The target was an AbiEi antitoxin C-terminal domain-containing protein from Actinomycetota.

Target sequence: MTYRQDLRELALDNYGLVTTWQASEAGVPAVMLRQIAARGGLVRLGHGLYRFPLSEIRPTFFDPFAEAVARVGRDAYLTHDAVLALHGLGLVNPQRIRVGTPRRVRADVGDMVQIVHQPTLSAAALTVYEGIPSTTVAQALADCARAGLVMPERLADARDEARGRGLITEREVRSLAAAEAAAS

Starting minibinder sequence: MPLYLEAKFFAGHPEAAELKRDPGEFFREYFSKAEDMRTKAEVVFAFRYVFAALGLTPEEQEEQIERLLQ

The two are predicted to dock like this:
């Protein structure tokens, strides 16, 4: 089995994406990724990040979000209005995908990504949705409220919709409502 | 999927020139999967926006949208 075939099996479970770190764990050195890309077998998206051609592993609407997280790194996750956009909540139309991380990122992450440095976010606020690291929806609603990213009436509507879809618990609904009341 | 992010993803992709040359069946397959997430009208509007960002003329956009609806 070729290195490219080994990478393809990993990429099929990861939106067509291959990082140098994943490749290394699978026994494929970074120089091989560069060589495969030079021959047209992979598309380089940025530092240490490749994907299989769009024609070979077709994208879904999740792909921009998965790529955004991958561009930032292993400890990255969708945050704030990116989470709302992912779930179709709050009628948000962000210009960039907000990606949270506890670390300072020096790499070029591209024009689609907005890094949010969050050194203190609790592990309890993090989850995985469709294989993509993300804050919980409850955390995203709180983050958007605090950052003023969503009009208050739209935020209340987003909370109610999330409740109705089972994306947040009743306890989380009460917690969010209490925080809103305290701010008034 | 927010329209702006979707257009930016495709138009800013290293393969954008290839996508522009023959968008047909590629976007039909993508569009078919997106119907689970959006109404057909929403998907059509999104892909008009994507095609414009890829640099298709209005006439080319309309032709490709008609193909998507078949």
């Amino acid at each position: 089995m070729t290195y490219r075939q080994d990478l393809r099996e990993l990429a099929l479970d990861n939106y067509g994406l291959v990082t140098t770190w994943q490749a290394s764990e699978a026994g494929v050195p970074a120089v091989m990724l560069r060589q495969i890309a030079a021959r047209g077998g992979l598309v380089r998206l940025g530092h240490g990040l490749y994907r299989f051609p769009l024609s070979e592993i077709r994208p879904t609407f999740f792909d921009p979000f998965a790529e955004a997280v991958a561009r930032v790194g292993r400890d990255a996750y969708l945050t704030h209005d990116a989470v709302l956009a992912l779930h179709g909540l709050g009628l948000v139309n962000p210009q960039r995908i907000r990606v949270g991380t506890p670390r300072r990122v020096r790499a070029d992450v591209g024009d689609m990504v907005q890094i949010v440095h969050q050194p203190t976010l609790s592990a309890a606020a993090l989850t995985v949705y469709e294989g993509i690291p993300s804050t919980t929806v409850a955390q995203a609603l709180a983050d958007c409220a605090r950052a003023g990213l969503v009009m208050p009436e739209r935020l209340a509507d987003a909370r109610d919709e999330a409740r109705g879809r089972g994306l947040i618990t009743e306890r989380e609904v009460r917690s969010l409502a209490a925080a809103e009341a305290a701010a008034s | 999927m927010p329209l702006y992010l979707e257009a930016k993803f495709f138009a800013g992709h290293p393969e954008a020139a290839e996508l522009k040359r023959d968008p047909g069946e590629f976007f039909r397959e993508y569009f078919s999967k997106a119907e689970d997430m959006r109404t057909k009208a929403e998907v059509v509007f999104a892909f008009r926006y994507v095609f414009a960002a890829l640099g298709l003329t209005p006439e080319e956009q309309e032709e490709q949208i008609e193909r998507l609806l078949q």

All structures and changes in binding described here came from computation, and none was measured.

## Round 1: M1G+F9A+M37D

In the starting binder, F9 on the first helix lay against target D63, P64 and M112. Loop residue M37 touched target F61, while M1 had no steady partner. Swapping all three was computed to be strongly unfavorable.

The variant could not be placed reliably on the target, so its contacts were unknown. Removing the ring at position 9 or putting a charge beside target F61 could each have cost nonpolar contact. The starting design remained the running best.

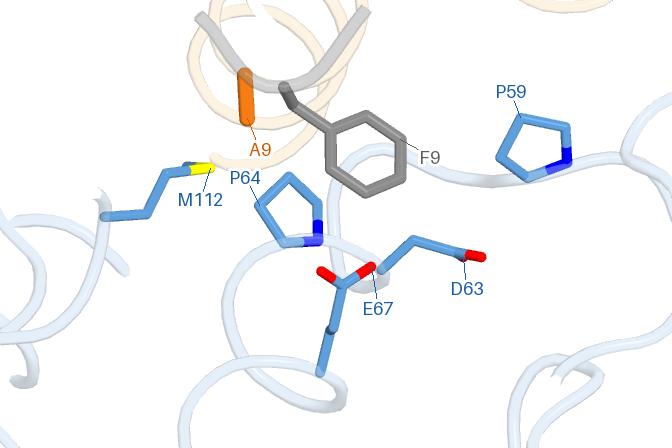
F9A overlaid on the earlier pose near target P59, D63, P64, E67 and M112, with the old side chain gray, the new one orange and target residues blue. Here and below, any dashes link polar atoms that lie close in one sampled model; the text counts only contacts that most of the models share.

## Round 2: P2I+Y30L

Both swaps fell in binder loops, where P2 touched target A85 and Y30 rested on target P59 and T60. Predicted affinity decreased sharply.

No dependable model of the complex emerged. Aromatic rings often stack well on proline, so leucine may have been a poor partner for target P59, although losing the rigidity of binder P2 could also have mattered.

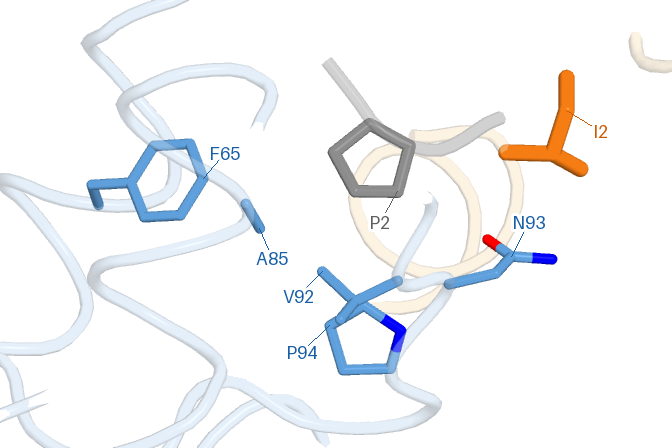
P2I superimposed on the earlier pose, with target F65, A85, V92, N93 and P94.

## Round 3: F9L+F26L

Leucine replaced two binder phenylalanines: F9, next to target D63, P64 and M112, and loop residue F26, next to target L54, R58 and P59. The pair was predicted to be severely damaging.

The binding geometry became uncertain. Since both positions stayed nonpolar, the result suggested that at least one needed the size or flat shape of a ring.

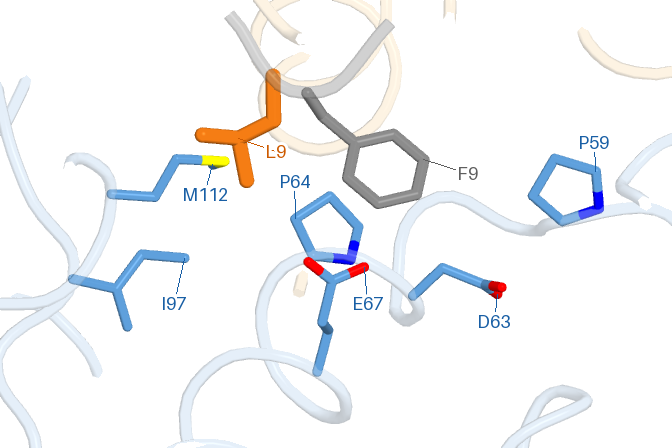
F9L overlaid on the earlier pose among target P59, D63, P64, E67, I97 and M112.

## Round 4: Y4W+F9D+Y30L

On the binder's first helix, Y4 had touched target Q95, and F9 had met target D63, P64 and M112. Binder Y30 had covered target P59 and T60. Together, the swaps brought a large decrease in predicted affinity.

New contacts could not be assigned. Aspartate at position 9 may have been repelled by target D63, but its effect could not be separated from those of the other swaps.

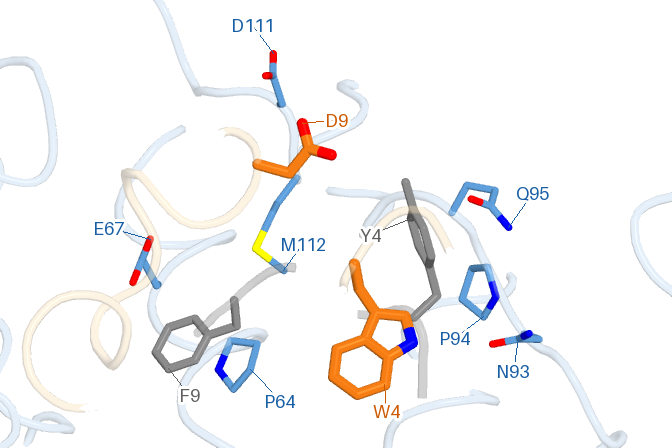
F9D and Y4W on the earlier pose, near target P64, E67, P94, Q95 and M112.

## Round 5: Y4I+L19Y+Y30D

This round changed binder Y4 beside target Q95, Y30 beside target P59 and T60, and L19, a second-helix residue that only grazed target L54. The combination was computed to be highly unfavorable.

The model gave no trustworthy placement. One plausible cost was exchanging the broad ring of Y30 for a short, charged group that prefers water.

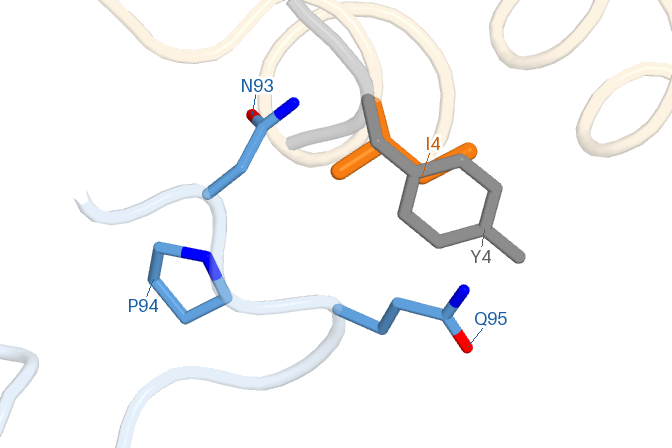
Y4I with target N93, P94 and Q95.

## Round 6: Y4N+L19Y+E25K

Binder Y4 had leaned on target Q95, whereas L19 and loop residue E25 had only brushed target L54 and R58, respectively. Predicted affinity again decreased steeply.

With no reliable complex to inspect, the cause stayed open. Asparagine offered less surface than tyrosine, lysine may have been repelled by target R58, and the added bulk at position 19 may have fitted poorly.

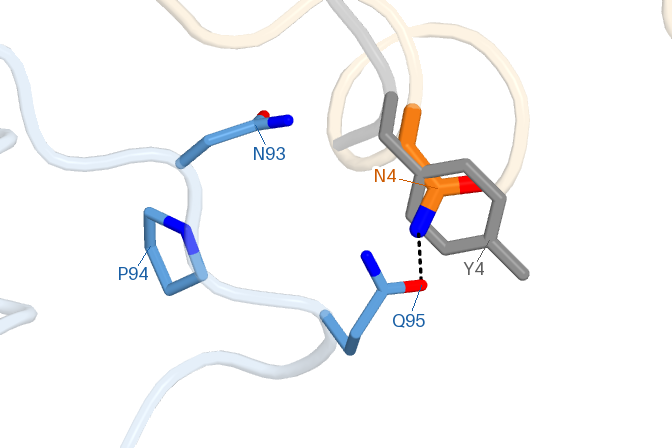
Y4N with target N93, P94 and Q95.

## Round 7: L3E+F26M

L3, in the binder's first helix, made only glancing contact with target N93, while F26 lay across target L54, R58 and P59. These swaps were predicted to be very damaging.

The variant's position on the target was unresolved. As in round 3, a nonpolar chain may have failed to stand in for the ring at position 26, though the new charge at position 3 was another candidate.

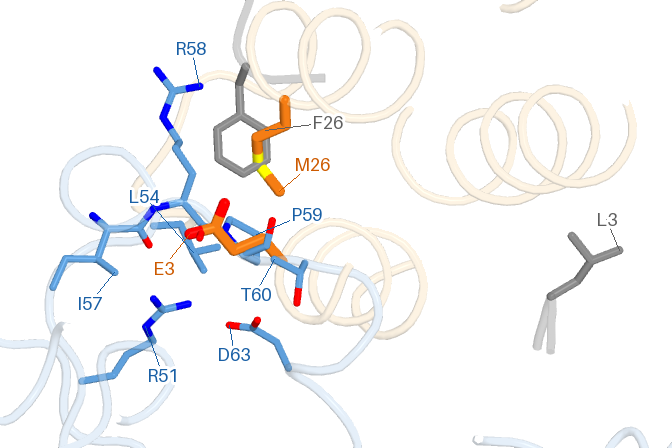
F26M and L3E overlaid on the earlier pose, with target L54, I57, R58, P59 and T60.

## Round 8: F26L+E29Y+Y30L

These swaps shared one binder loop. F26 and Y30 both touched target P59 and its neighbors, and E29 formed a salt bridge with target R58. The set was computed to be markedly unfavorable.

No credible binding arrangement was found. Giving up a charge pair and both original rings probably left this loop a poorer match for the target loop opposite it.

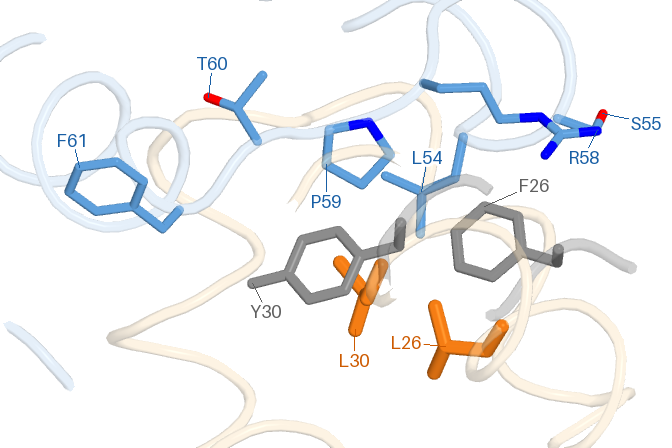
F26L and Y30L on the earlier pose, beside target L54, S55, R58, P59, T60 and F61.

## Round 9: F9Y+E15I

Binder F9, facing target D63, P64 and M112, gained a hydroxyl. Isoleucine replaced loop residue E15, which had touched target V43, P53 and L54 and hydrogen-bonded to the L54 backbone. A large decrease in predicted affinity followed.

The modelled complex was too uncertain to interpret. An isoleucine side chain cannot form hydrogen bonds, which offered one explanation, but this round alone could not assign the loss to either swap.

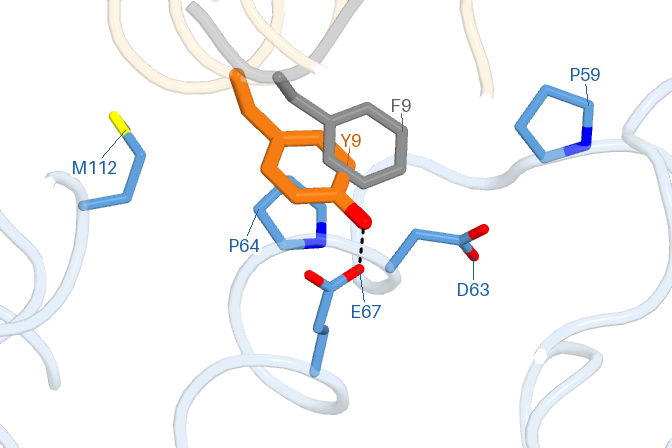
F9Y with target P59, D63, P64, E67 and M112.

## Round 10: F9Y+E25I+F27T

Still on the starting design, F9Y was paired with two loop swaps. Binder F9 had contacted target D63, P64 and M112, E25 had skimmed target R58, and F27 had lacked a steady partner. This combination was predicted to be advantageous and became the running best.

Y9 kept target D63 and P64, left M112 and hydrogen-bonded to E67. I25 settled against target L54, S55 and P59, and T27 met target R58. Elsewhere, binder K33 reached target F62 and M37 reached target H87, while K8 lost its hydrogen bond and contact with target D111 and F26 left target L54.

The new hydrogen bond and the nonpolar contact at position 25 were plausible gains, though neither was isolated. Since tyrosine was compatible with improvement here, the loss in round 9 probably reflected either E15I or a need for these partner swaps.

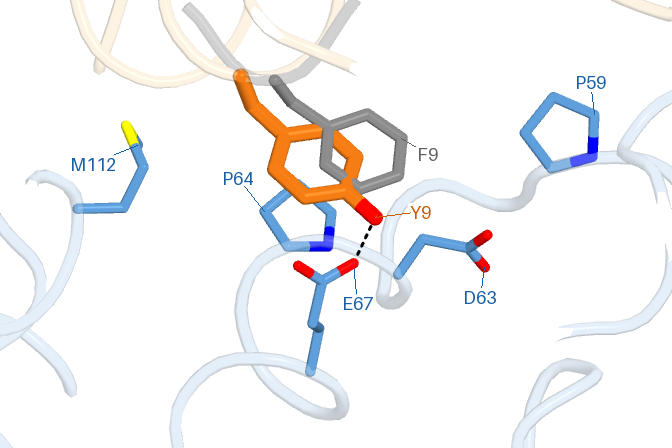
F9Y among target P59, D63, P64, E67 and M112.

## Round 11: E15H+L19R

In the new running best, binder E15 still touched target V43, P53 and L54 and bonded to the L54 backbone. Binder L19 also rested on L54. Swapping both was computed to be strongly unfavorable.

The variant had no well-defined binding position. Histidine may have been unable to reproduce glutamate's hydrogen bond, and charged arginine may have suited the target leucine poorly.

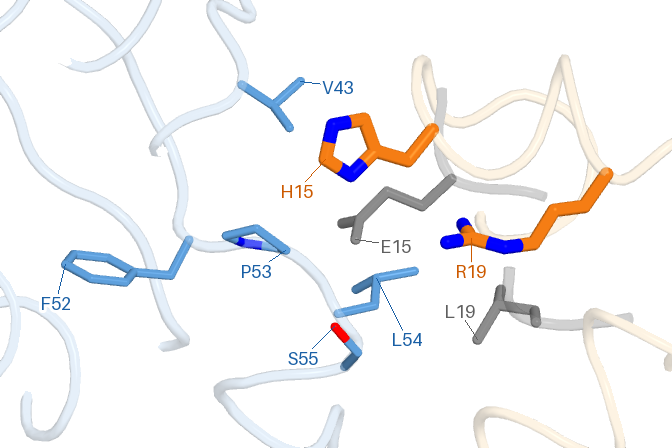
E15H and L19R with target V43, F52, P53, L54 and S55.

## Round 12: P2G+L3E

Near the binder's amino terminus, P2 lightly touched target A85, V92, N93 and P94, and the L3 backbone hydrogen-bonded to target N93. With these swaps, predicted affinity decreased greatly.

No reliable contacts were available to explain this. A backbone bond needs no particular side chain, but flexible glycine could have loosened the segment that presented it. L3E had now appeared in two damaging sets, though never alone.

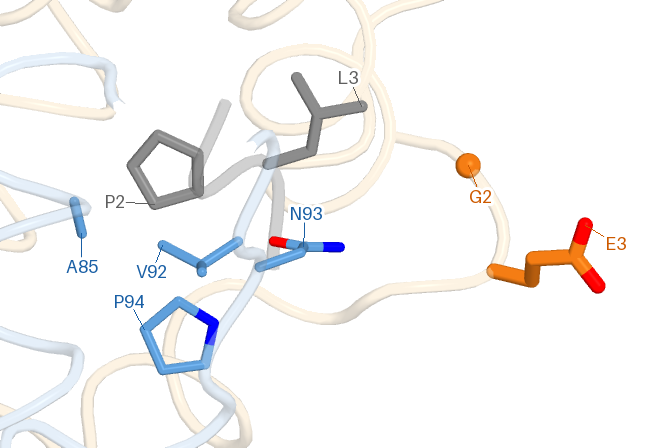
P2G and L3E superimposed on the earlier pose, with target A85, V92, N93 and P94.

## Round 13: E6L+R38K

Binder E6, on the first helix, scarcely reached target F61, while loop residue R38 lay against that ring. Predicted affinity increased, and both swaps were carried into the running best.

L6 nestled against target F61 and P64, whereas K38 had no steady contact. Binder F31 also joined target F61, E35 met target R165 and D36 met target G88, while M37 left target H87. Replacing a charge with leucine beside two nonpolar residues was a likely benefit, but R38K may have contributed by letting the loop rearrange.

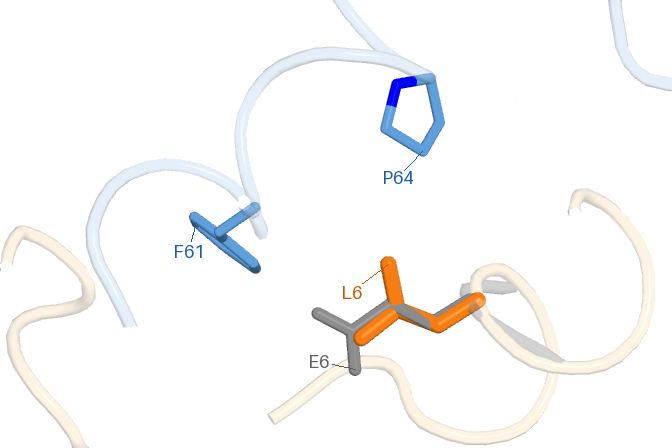
E6L with target F61 and P64.

## Round 14: K8L+I25M

Binder K8, on the first helix, touched target M112, and I25 lay against target L54, S55 and P59. The two swaps were predicted to be highly damaging, leaving the running best unchanged.

L8 retained target M112, and M25 retained target L54 and S55 but lost P59. Branched isoleucine may have filled that spot better than flexible methionine, although so small a change in contacts did not fully explain the large loss.

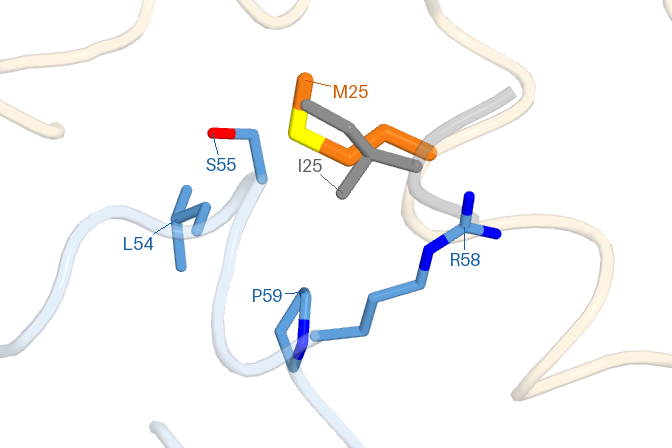
I25M with target L54, S55, R58 and P59.

## Round 15: E15L+I25A

Both binder positions bordered target L54. E15 bonded to its backbone and touched target V43 and P53, while I25 also covered target S55 and P59. This pair was computed to be very unfavorable.

L15 contacted target V43, L45, R51 and L54 without the hydrogen bond, and A25 merely grazed target R58. Binder H13 traded target L54 for a hydrogen bond to target E67, E18 gained target P53, and P2 and L6 both lost target F61. The added contacts apparently could not compensate for those given up.

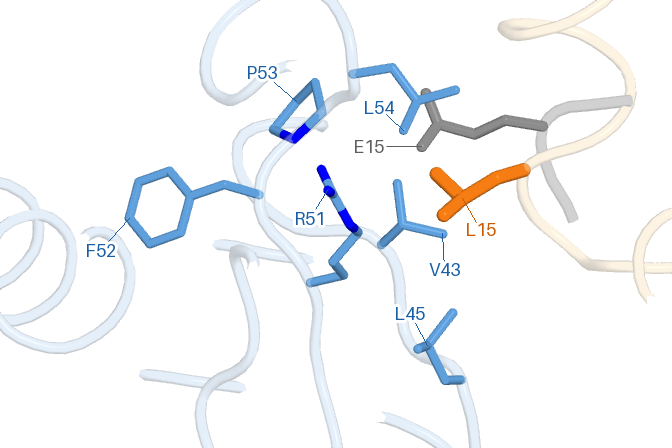
E15L with target V43, L45, R51, F52, P53 and L54.

## Round 16: E15D+A34V+D36K

Binder E15, beside target V43, P53 and L54, was shortened by one carbon. In the later loop, A34 had touched target F61 and D36 had touched target G88. Predicted affinity decreased substantially.

D15 preserved the bond to the target L54 backbone but no longer reached V43 or P53. V34 shifted to target F62, and K36 had no steady partner. Binder Y9 gained target M112, but Y30 lost a backbone-to-backbone hydrogen bond with target F61, and E35 left target R165. Either the shorter reach or the disturbed loop could have been responsible.

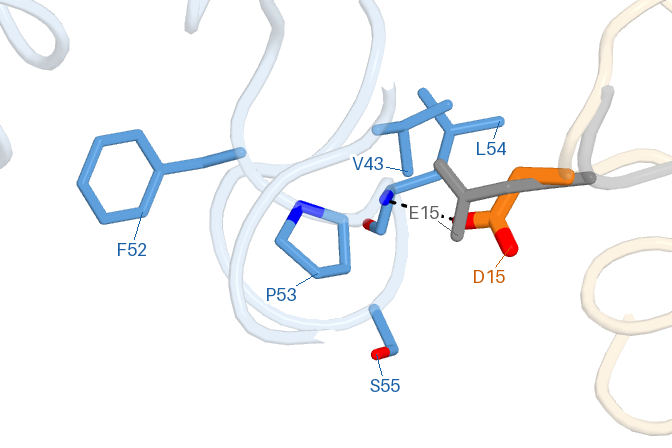
E15D with target V43, F52, P53, L54 and S55.

## Round 17: E15R+F26V+Y30W

Before these swaps, binder E15 bonded to the target L54 backbone and F26 rested on target P59. Y30 spanned target P59, T60 and F61, its backbone bonded to that of F61. The set was predicted to be severely damaging.

R15 touched only target L54, without the hydrogen bond, and V26 kept target P59. W30 left that proline and bonded to the backbone of target T60 instead of F61. Other shifts included a new backbone bond between binder M1 and target V92, and the loss of binder I25's contact with target S55. Arginine's side chain cannot accept a hydrogen bond as glutamate's does, which may have been one of several costs.

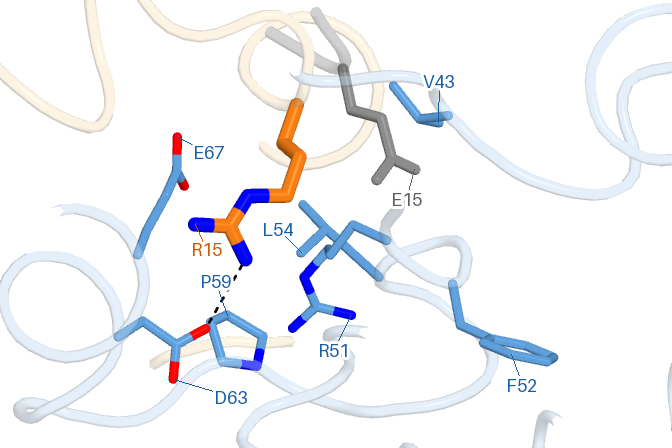
E15R with target V43, R51, F52, L54, P59, D63 and E67.

## The final design and its lessons

The overall best came from round 13 and carried E6L+F9Y+E25I+F27T+R38K. Its predicted affinity was far higher than that of the start, and its interface was modelled with confidence.

Final sequence: MPLYLLAKYFAGHPEAAELKRDPGIFTREYFSKAEDMKTKAEVVFAFRYVFAALGLTPEEQEEQIERLLQ

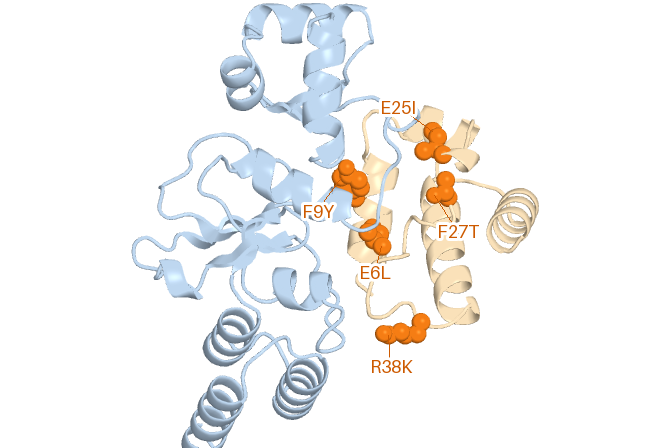
The final complex, with the target pale blue, the binder pale orange and side chains that differ from the start as orange spheres.

The predictions favored nonpolar cover over target L54, P59, F61 and P64, supported by well-placed hydrogen bonds. Because swaps always came in groups, the preference at each position remained an inference.

On the binder's first helix, the favored residues were leucine at position 6, against target F61 and P64, and tyrosine at 9, with a ring for target P64 and a hydroxyl for E67. Binder L5, never varied, covered target P94, I97 and M112. In the binder's loops, glutamate at 15 combined a bond to the target L54 backbone with enough length to reach V43 and P53. Isoleucine at 25, phenylalanine at 26 and tyrosine at 30 gathered around target P59, and binder K33 added a salt bridge to target E130.

The predictions argued against combinations that removed the aromatic rings at binder positions 4, 9, 26 or 30, replaced E15 or I25, or altered P2 and L3. They favored keeping those side chains and adding nonpolar contact where a charged residue had only brushed the target.